Biochemist: Which surface of the target, a DUF771 domain-containing protein from Bombilactobacillus, does this minibinder cover?

The target sequence: MIAIEEIDDVVQAIDLTGQKLVISPDKIIIDKQEYKDLRQKVDNQPVFWKFNDAQQYMGVGANDFKTILYDPKIKKELDIEHGGCVRYWSKGSQYYFLRDEFKKYVDKNKERLMAILCH

The starting binder: SEENEVSEEEKEKFQKKMAALHNLYLKKQTEKVKKSKLSKKKRRIFNKAIKALQEINEEVDKTGDEEAMDLFDEQATKAEQIFRRKGIIPKPN

Co-folded model of the target and the binder:
């Protein structure tokens, strides 16, 4: 089964029974497995990170990551409530990180962040 | 047995924080493009995508709908990939 992904807001009717296929210049035809593989790669590079994505980037265990995130000075810098790039967990929600800004923060502050774990 | 429910005040707080995070994303993308020399066509593609994302975020800010929040995240991810493929923003390291 072949699927076409729209690129330019043009919606094309795709008849998967093979009756008619309309292709625009900005569309491609790929088989279903190739589409799933490409989609999986796309889904693995989100612009907003959840807890596990950010933890993986930091390279520490979950408890250590929470220790860092809830250090009072770190939280004040990262929390969106104070102009940071992280929406902290609260009841009924989950963590959200603006990926690129969080990466910049971690890269700039790596030694300071790891030092929190040594106490 | 009583269900744990998030108050309307907490829901509103959450939606405002998500809208703020989305606005920060849009601001950072605009800053990236402001520093680059883009053709008319590339700038038009960028501006159209940003406007669409702003409209989705207005819905996030107004309603807090999870569908609108998810739509923003999905469309922002797709738009960024298009921007990189077309040379509108730099490719990731």
């Amino acid at each position: 089964m072949i699927a076409i992904e729209e690129i330019d807001d043009v919606v094309q009717a795709i008849d998967l029974t093979g009756q008619k296929l309309v292709i625009s210049p900005d569309k491609i035809i790929i088989d279903k497995q190739e589409y799933k593989d490409l989609r999986q790669k796309v889904d693995n590079q989100p612009v907003f990170w959840k807890f596990n994505d950010a933890q993986q980037y930091m390279g520490v265990g979950a408890n250590d990551f929470k220790t860092i995130l809830y250090d009072p000075k770190i939280k004040k810098e990262l929390d969106i409530e104070h102009g940071g790039c992280v929406r902290y967990w609260s009841k009924g929600s989950q963590y959200y990180f603006l990926r690129d800004e969080f990466k910049k923060y971690v890269d700039k502050n790596k030694e300071r962040l790891m030092a929190i774990l040594c106490h | 047995s009583e269900e744990n429910e998030v108050s309307e005040e907490e829901k509103e707080k959450f939606q405002k924080k998500m809208a703020a995070l989305h606005n920060l994303y849009l601001k950072k993308q605009t800053e990236k493009v402001k520093k680059s020399k883009l053709s008319k066509k590339k700038r038009r593609i960028f501006n159209k995508a940003i406007k669409a994302l702003q409209e989705i975020n207005e819905e996030v800010d107004k309603t807090g709908d999870e569908e609108a929040m998810d739509l923003f995240d999905e469309q922002a991810t797709k738009a960024e990939q298009i921007f990189r493929r077309k040379g509108i923003i730099p490719k990731p390291n």

Structural biologist: Its first and third helices cover a hydrophobic patch formed by the target's Val47, Phe48, Ile80, Cys85, Tyr96 and Leu98, bordered by Glu81, Arg87, Arg99, Asp100 and Glu101. All structures and effects here come from computed models and comparisons of their interfaces, not from measurement. Each variant is built on and compared with the template, the best design so far.

Biochemist: What does K17A+M18L do?

Structural biologist: Binder Lys17 forms a salt bridge with target Glu81 and touches Ile80 and Arg87, while Met18 rests on target Arg87 and Tyr96. The variant is predicted to bind worse. Ala17 reaches only Arg87, and Leu18 only Tyr96, so the lost charge pair and reduced packing may both contribute.

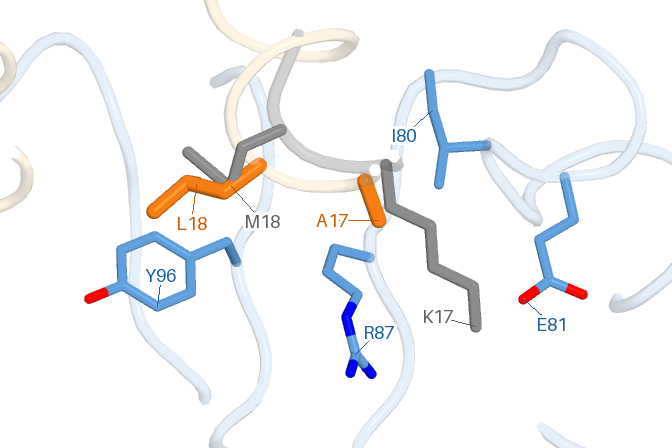
K17A+M18L, with old side chains in gray, new ones in orange, and target Ile80, Glu81, Arg87 and Tyr96 in blue. Each close-up shows one of several predicted models, with close polar atoms joined by dashes; a bond that most other predictions lack is treated as absent in the text.

Biochemist: And N4L+K17Y?

Structural biologist: This replaces the same lysine, plus a loop asparagine that grazes target Lys91. It ranks lower. Leu4 packs against Lys91, and Tyr17 keeps the lysine's neighbors in a shifted pose. Its hydrogen bond to Glu81 may be a poor substitute for the salt bridge.

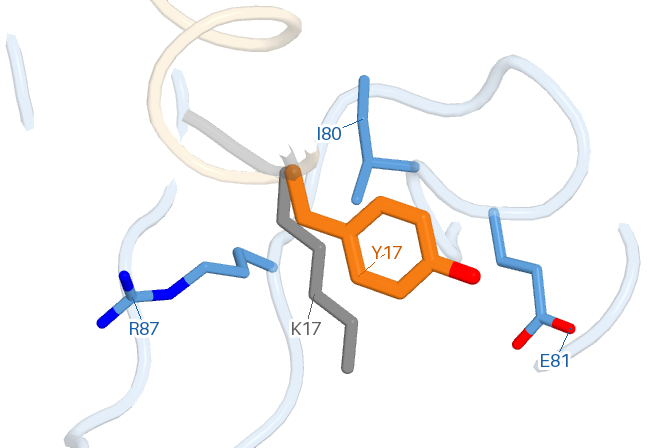
K17Y beside target Ile80, Glu81 and Arg87.

Biochemist: What about Y25F+D73N?

Structural biologist: Binder Tyr25, in helix 1, lies on target Val47, Phe48 and Leu98; Asp73, in helix 3, also touches Phe48. The pair is predicted to improve binding and becomes the template. The binder shifts, Phe25 keeps those contacts, and Asn73 hydrogen-bonds to the backbone of Val47 and Phe48. Binder Asp70 also gains a salt bridge to target Lys50. Shedding a hydroxyl and a charge probably suits this nonpolar patch, though their effects cannot be separated.

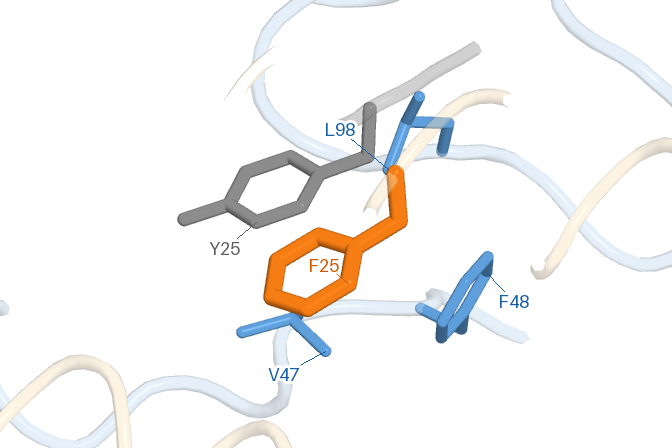
Y25F with target Val47, Phe48 and Leu98.

Biochemist: How does L21F+E55I fare?

Structural biologist: Binder Leu21 sits among target Phe48, Cys85, Tyr96 and Leu98, while Glu55, in helix 2, brushes target Ile2. This comes out far behind in the prediction. Ile55 has no lasting contact. Phe21 adds target Ile80, but the pose moves and binder Leu24 loses Cys85, suggesting that the ring is too bulky.

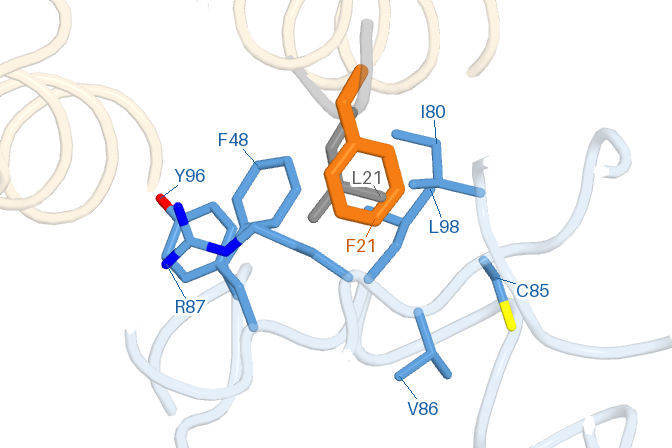
L21F amid target Phe48, Ile80, Cys85, Tyr96 and Leu98.

Biochemist: What happens with L21H+N73Y?

Structural biologist: That replaces the same leucine and the asparagine bonded to the target's backbone. By the model, it is much less likely to bind. No reliable pose emerges, so I can only infer a cost from losing the leucine's packing and the amide's hydrogen bonds.

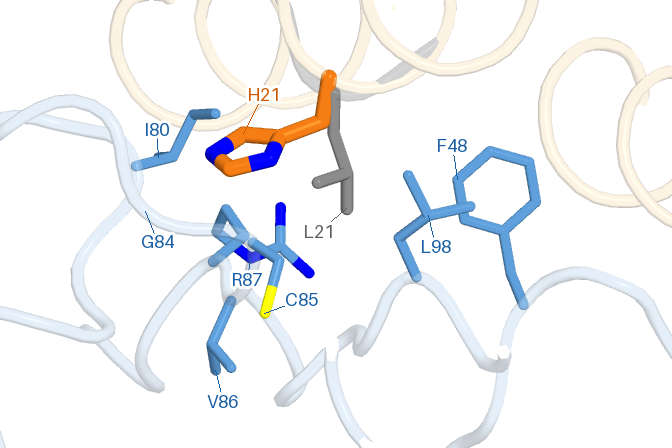
L21H overlaid on the template's pose, near target Phe48, Ile80, Cys85 and Leu98.

Biochemist: And F25I+E66Q?

Structural biologist: Binder Phe25 covers target Val47, Phe48 and Leu98, whereas Glu66 only skims target Lys50 and Gln94. Predicted binding is far worse, and the binder's placement is uncertain. A shorter, branched isoleucine may fail to cover what the flat ring does.

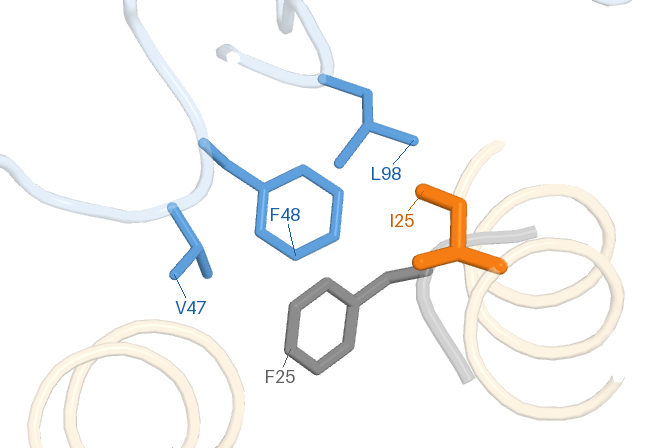
F25I laid onto the template's pose, with target Val47, Phe48 and Leu98.

Biochemist: What about L21H+H22I?

Structural biologist: Binder Leu21 and His22 both touch target Phe48. The variant ranks lower. In a shifted pose, His21 makes broad contact and hydrogen-bonds to the backbone of target Cys85, but loses Leu98, while Ile22 hardly reaches Phe48. Poorer coverage of these hydrophobic residues may outweigh the gains.

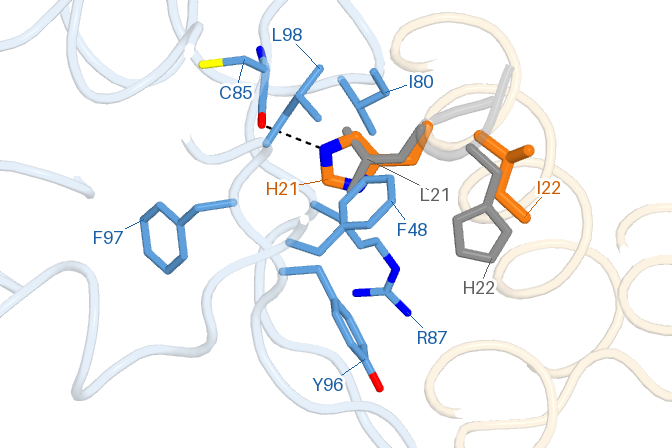
L21H+H22I among target Phe48, Ile80, Cys85, Tyr96 and Leu98.

Biochemist: What does F14Y+E80K do?

Structural biologist: Phe14 has no stable contact in this template. Binder Glu80 touches target Val47 and pairs with Arg99, close to the like-charged Asp100. The changes are predicted to impair binding greatly. Tyr14 meets target Ser93. Lys80 pairs with Asp100 but faces the positive Arg99, and binder Lys32 loses its own bridge to Asp100. The charge reversal is the likelier cause.

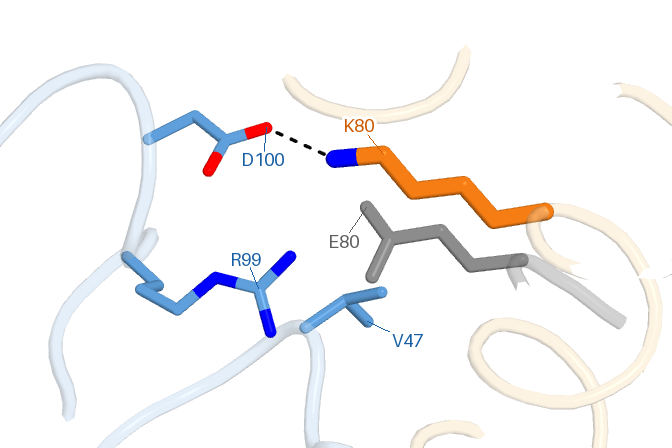
E80K beside target Val47, Arg99 and Asp100.

Biochemist: And K17L+F25M?

Structural biologist: Binder Lys17 pairs with target Glu81, and Phe25 lies on the hydrophobic patch. This variant ranks far lower. There is no dependable pose to read, but removing a salt bridge and an aromatic ring together plausibly loosens helix 1's hold.

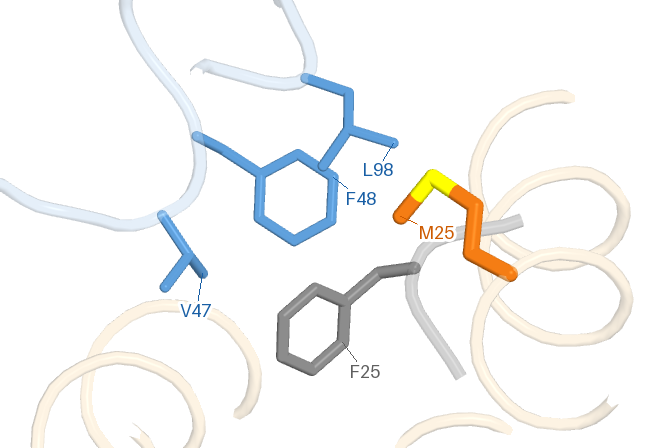
F25M superimposed on the template's pose, with target Val47, Phe48 and Leu98.

Biochemist: How about L24K+A52G?

Structural biologist: Binder Leu24 contacts target Cys85 and Leu98, and Ala52 grazes target Ile2 and Ile4. Predicted binding is about unchanged, so the template stays. The pose shifts, leaving Gly52 without a partner. Lys24 packs against target Gly84 and Leu98 and hydrogen-bonds to the Gly83 backbone, its long hydrocarbon stem perhaps standing in for leucine.

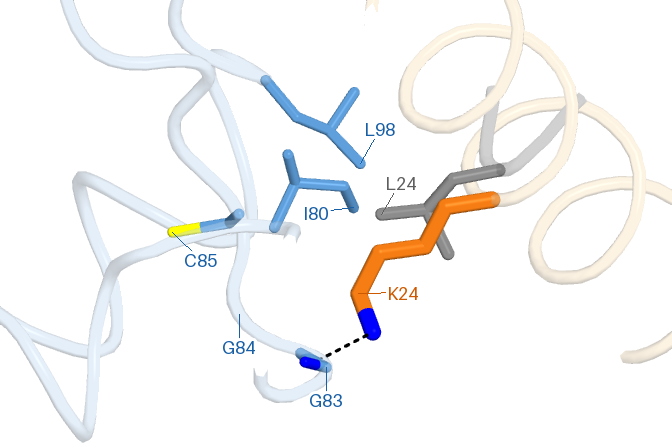
L24K near target Gly83, Gly84, Cys85 and Leu98.

Biochemist: What comes of L21K+R84K?

Structural biologist: Binder Leu21 occupies the hydrophobic patch, and Arg84 bridges to target Asp100 near Arg99. The prediction puts this roughly level with the template, which is retained. Lys21 touches target Ile80 and Leu98 and hydrogen-bonds to the backbone of Gly83 and Gly84; binder Lys84 just brushes target Asp43. The new bonds may offset packing that binder Leu24 and Phe25 lose as the pose moves.

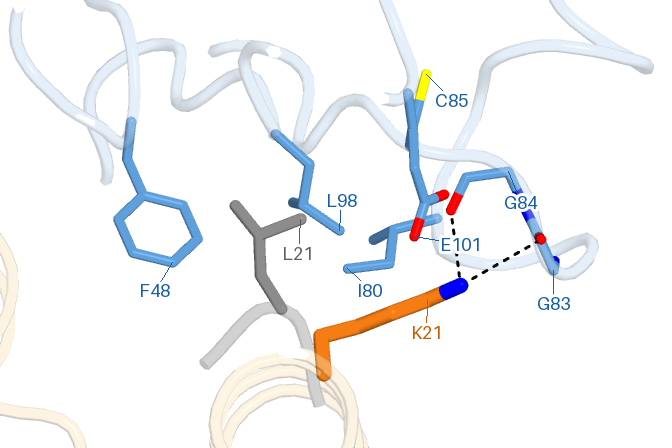
L21K with target Ile80, Gly83, Gly84 and Leu98.

Biochemist: And F14L+L53F?

Structural biologist: Binder Phe14 lacks a steady partner, while Leu53, in helix 2, leans on target Ile4. The variant is predicted to bind much worse and cannot be placed with confidence. A larger residue at 53 might disturb helix packing, but the contacts don't establish a cause.

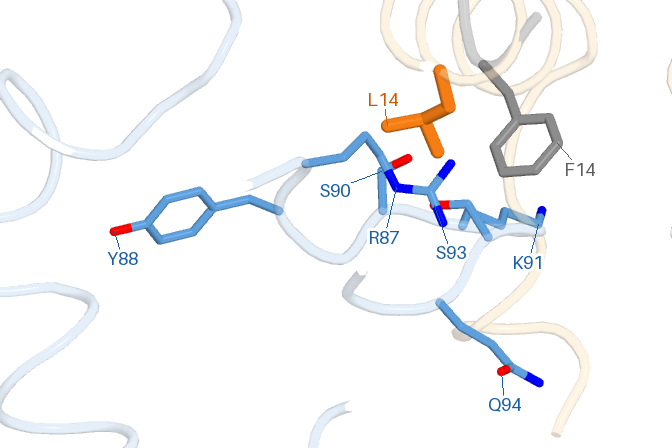
F14L overlaid on the template's pose, near target Arg87, Lys91 and Ser93.

Biochemist: What about E10V+L24D+A79V?

Structural biologist: Binder Glu10 has no persistent contact, Leu24 rests on target Cys85 and Leu98, and Ala79 skims target Ile4. These changes come out behind in the prediction. Neither valine engages the target, Asp24 scarcely reaches Leu98, and the shifted binder loses its Lys32 bridge to target Asp100. Aspartate is probably too short and polar to pack as leucine or lysine can.

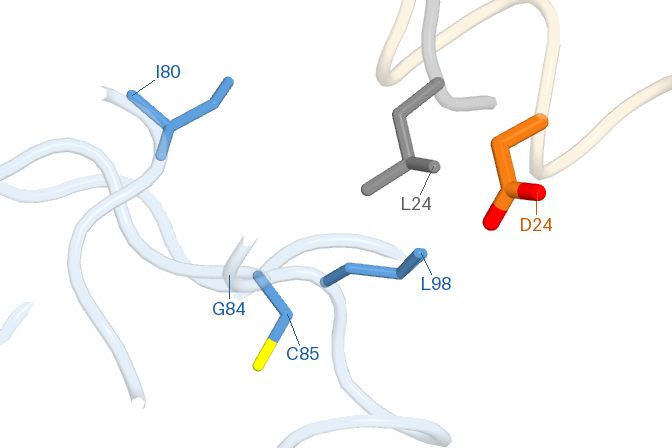
L24D beside target Ile80, Gly84, Cys85 and Leu98.

Biochemist: How does H22F+P92I fare?

Structural biologist: Binder His22 lies against target Phe48, and Pro92, in a loop, makes no regular contact. The model makes this variant more likely to bind, and it becomes the template. The pose adjusts, and Phe22 touches both Phe48 and target Tyr96, while Ile92 stays unengaged. Better aromatic packing is the likely reason, although the loop change could contribute.

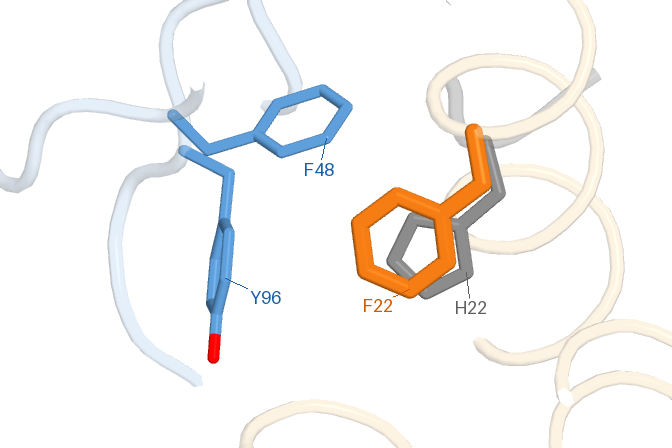
H22F with target Phe48 and Tyr96.

Biochemist: And L21I+E55K?

Structural biologist: Binder Leu21 now contacts target Phe48, Ile80, Cys85 and Tyr96; Glu55 has no stable partner. The pair is predicted to impair binding. Lys55 remains free, Ile21 trades Tyr96 for target Val86 and Arg87, and binder Lys17 slips off Ile80. Branching nearer the backbone may seat the helix less well.

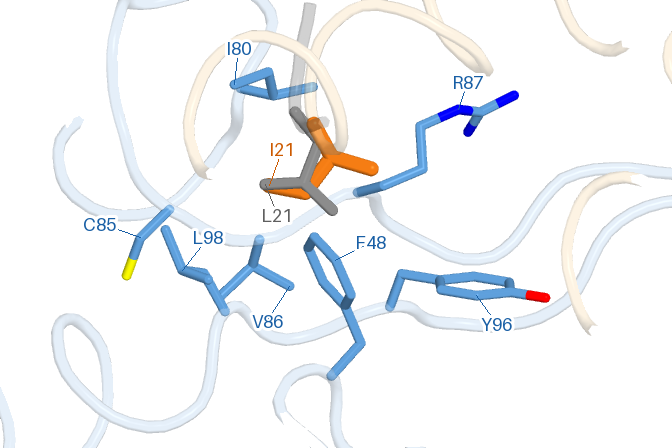
L21I amid target Phe48, Ile80, Cys85, Val86, Arg87 and Tyr96.

Biochemist: What does F14Y+E59K+E80D do?

Structural biologist: Here binder Phe14 touches target Arg87 and Ser93, Glu59 has no lasting contact, and Glu80 meets target Val47 and Arg99. This ranks higher and becomes the template. Tyr14 keeps Arg87, Lys59 finds no partner, and Asp80 preserves the Val47 contact and Arg99 salt bridge. As the pose shifts, binder Phe22 loses target Tyr96, and Asn73 its hydrogen bond to target Phe48, so the contacts don't explain the gain.

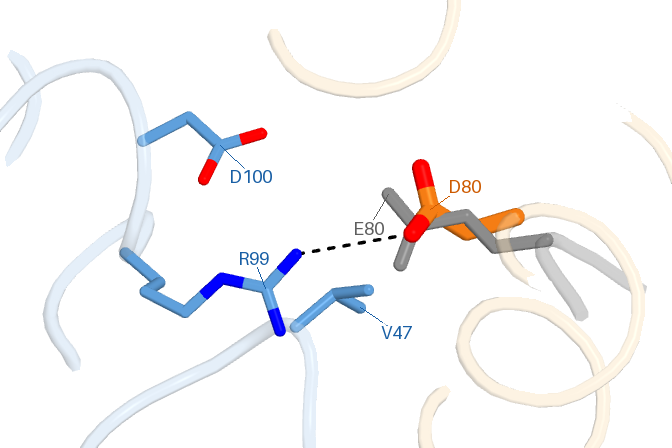
E80D beside target Val47, Arg99 and Asp100.

Biochemist: Which design is best overall?

Structural biologist: That one, carrying F14Y+H22F+Y25F+E59K+D73N+E80D+P92I. It is predicted to bind far better than the starting binder, with a confidently modelled interface.

Its sequence: SEENEVSEEEKEKYQKKMAALFNLFLKKQTEKVKKSKLSKKKRRIFNKAIKALQEINEKVDKTGDEEAMDLFNEQATKADQIFRRKGIIPKIN

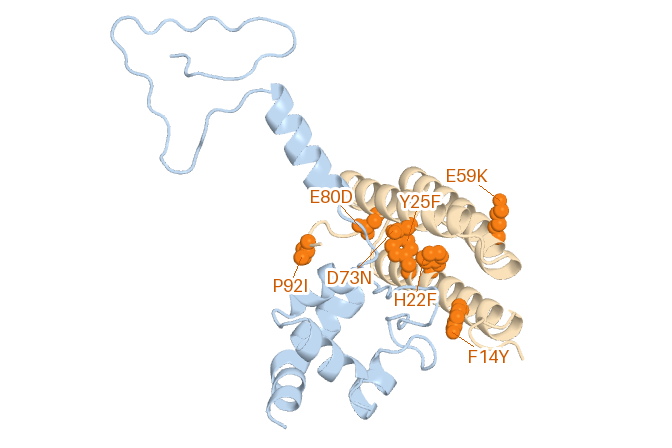
The final complex, with the target pale blue, the binder pale orange, and side chains that differ from the start as orange spheres.

Biochemist: So what does this target want from a binder?

Structural biologist: The predictions favor a hydrophobic face on helix 1: Met18 against target Arg87 and Tyr96, leucines at 21 and 24 around target Cys85, and phenylalanines at 22 and 25 against target Phe48. From helix 3, Phe72 and a neutral Asn73 also cover Phe48, while Thr77 hydrogen-bonds to the backbone of target Val47. Around this core they favor complementary charges, with binder Lys17, Lys28, Lys32 and Asp80 pairing with target Glu81, Glu101, Asp100 and Arg99, respectively.

They disfavor variants that remove binder Lys17, make position 80 positive, replace the ring at 25, put aspartate at 24, or put phenylalanine, histidine or isoleucine at 21. Lysine appears tolerated at 21 or 24, where it can both pack and reach the target's backbone. Because the changes come in combinations, each single-position preference remains an inference.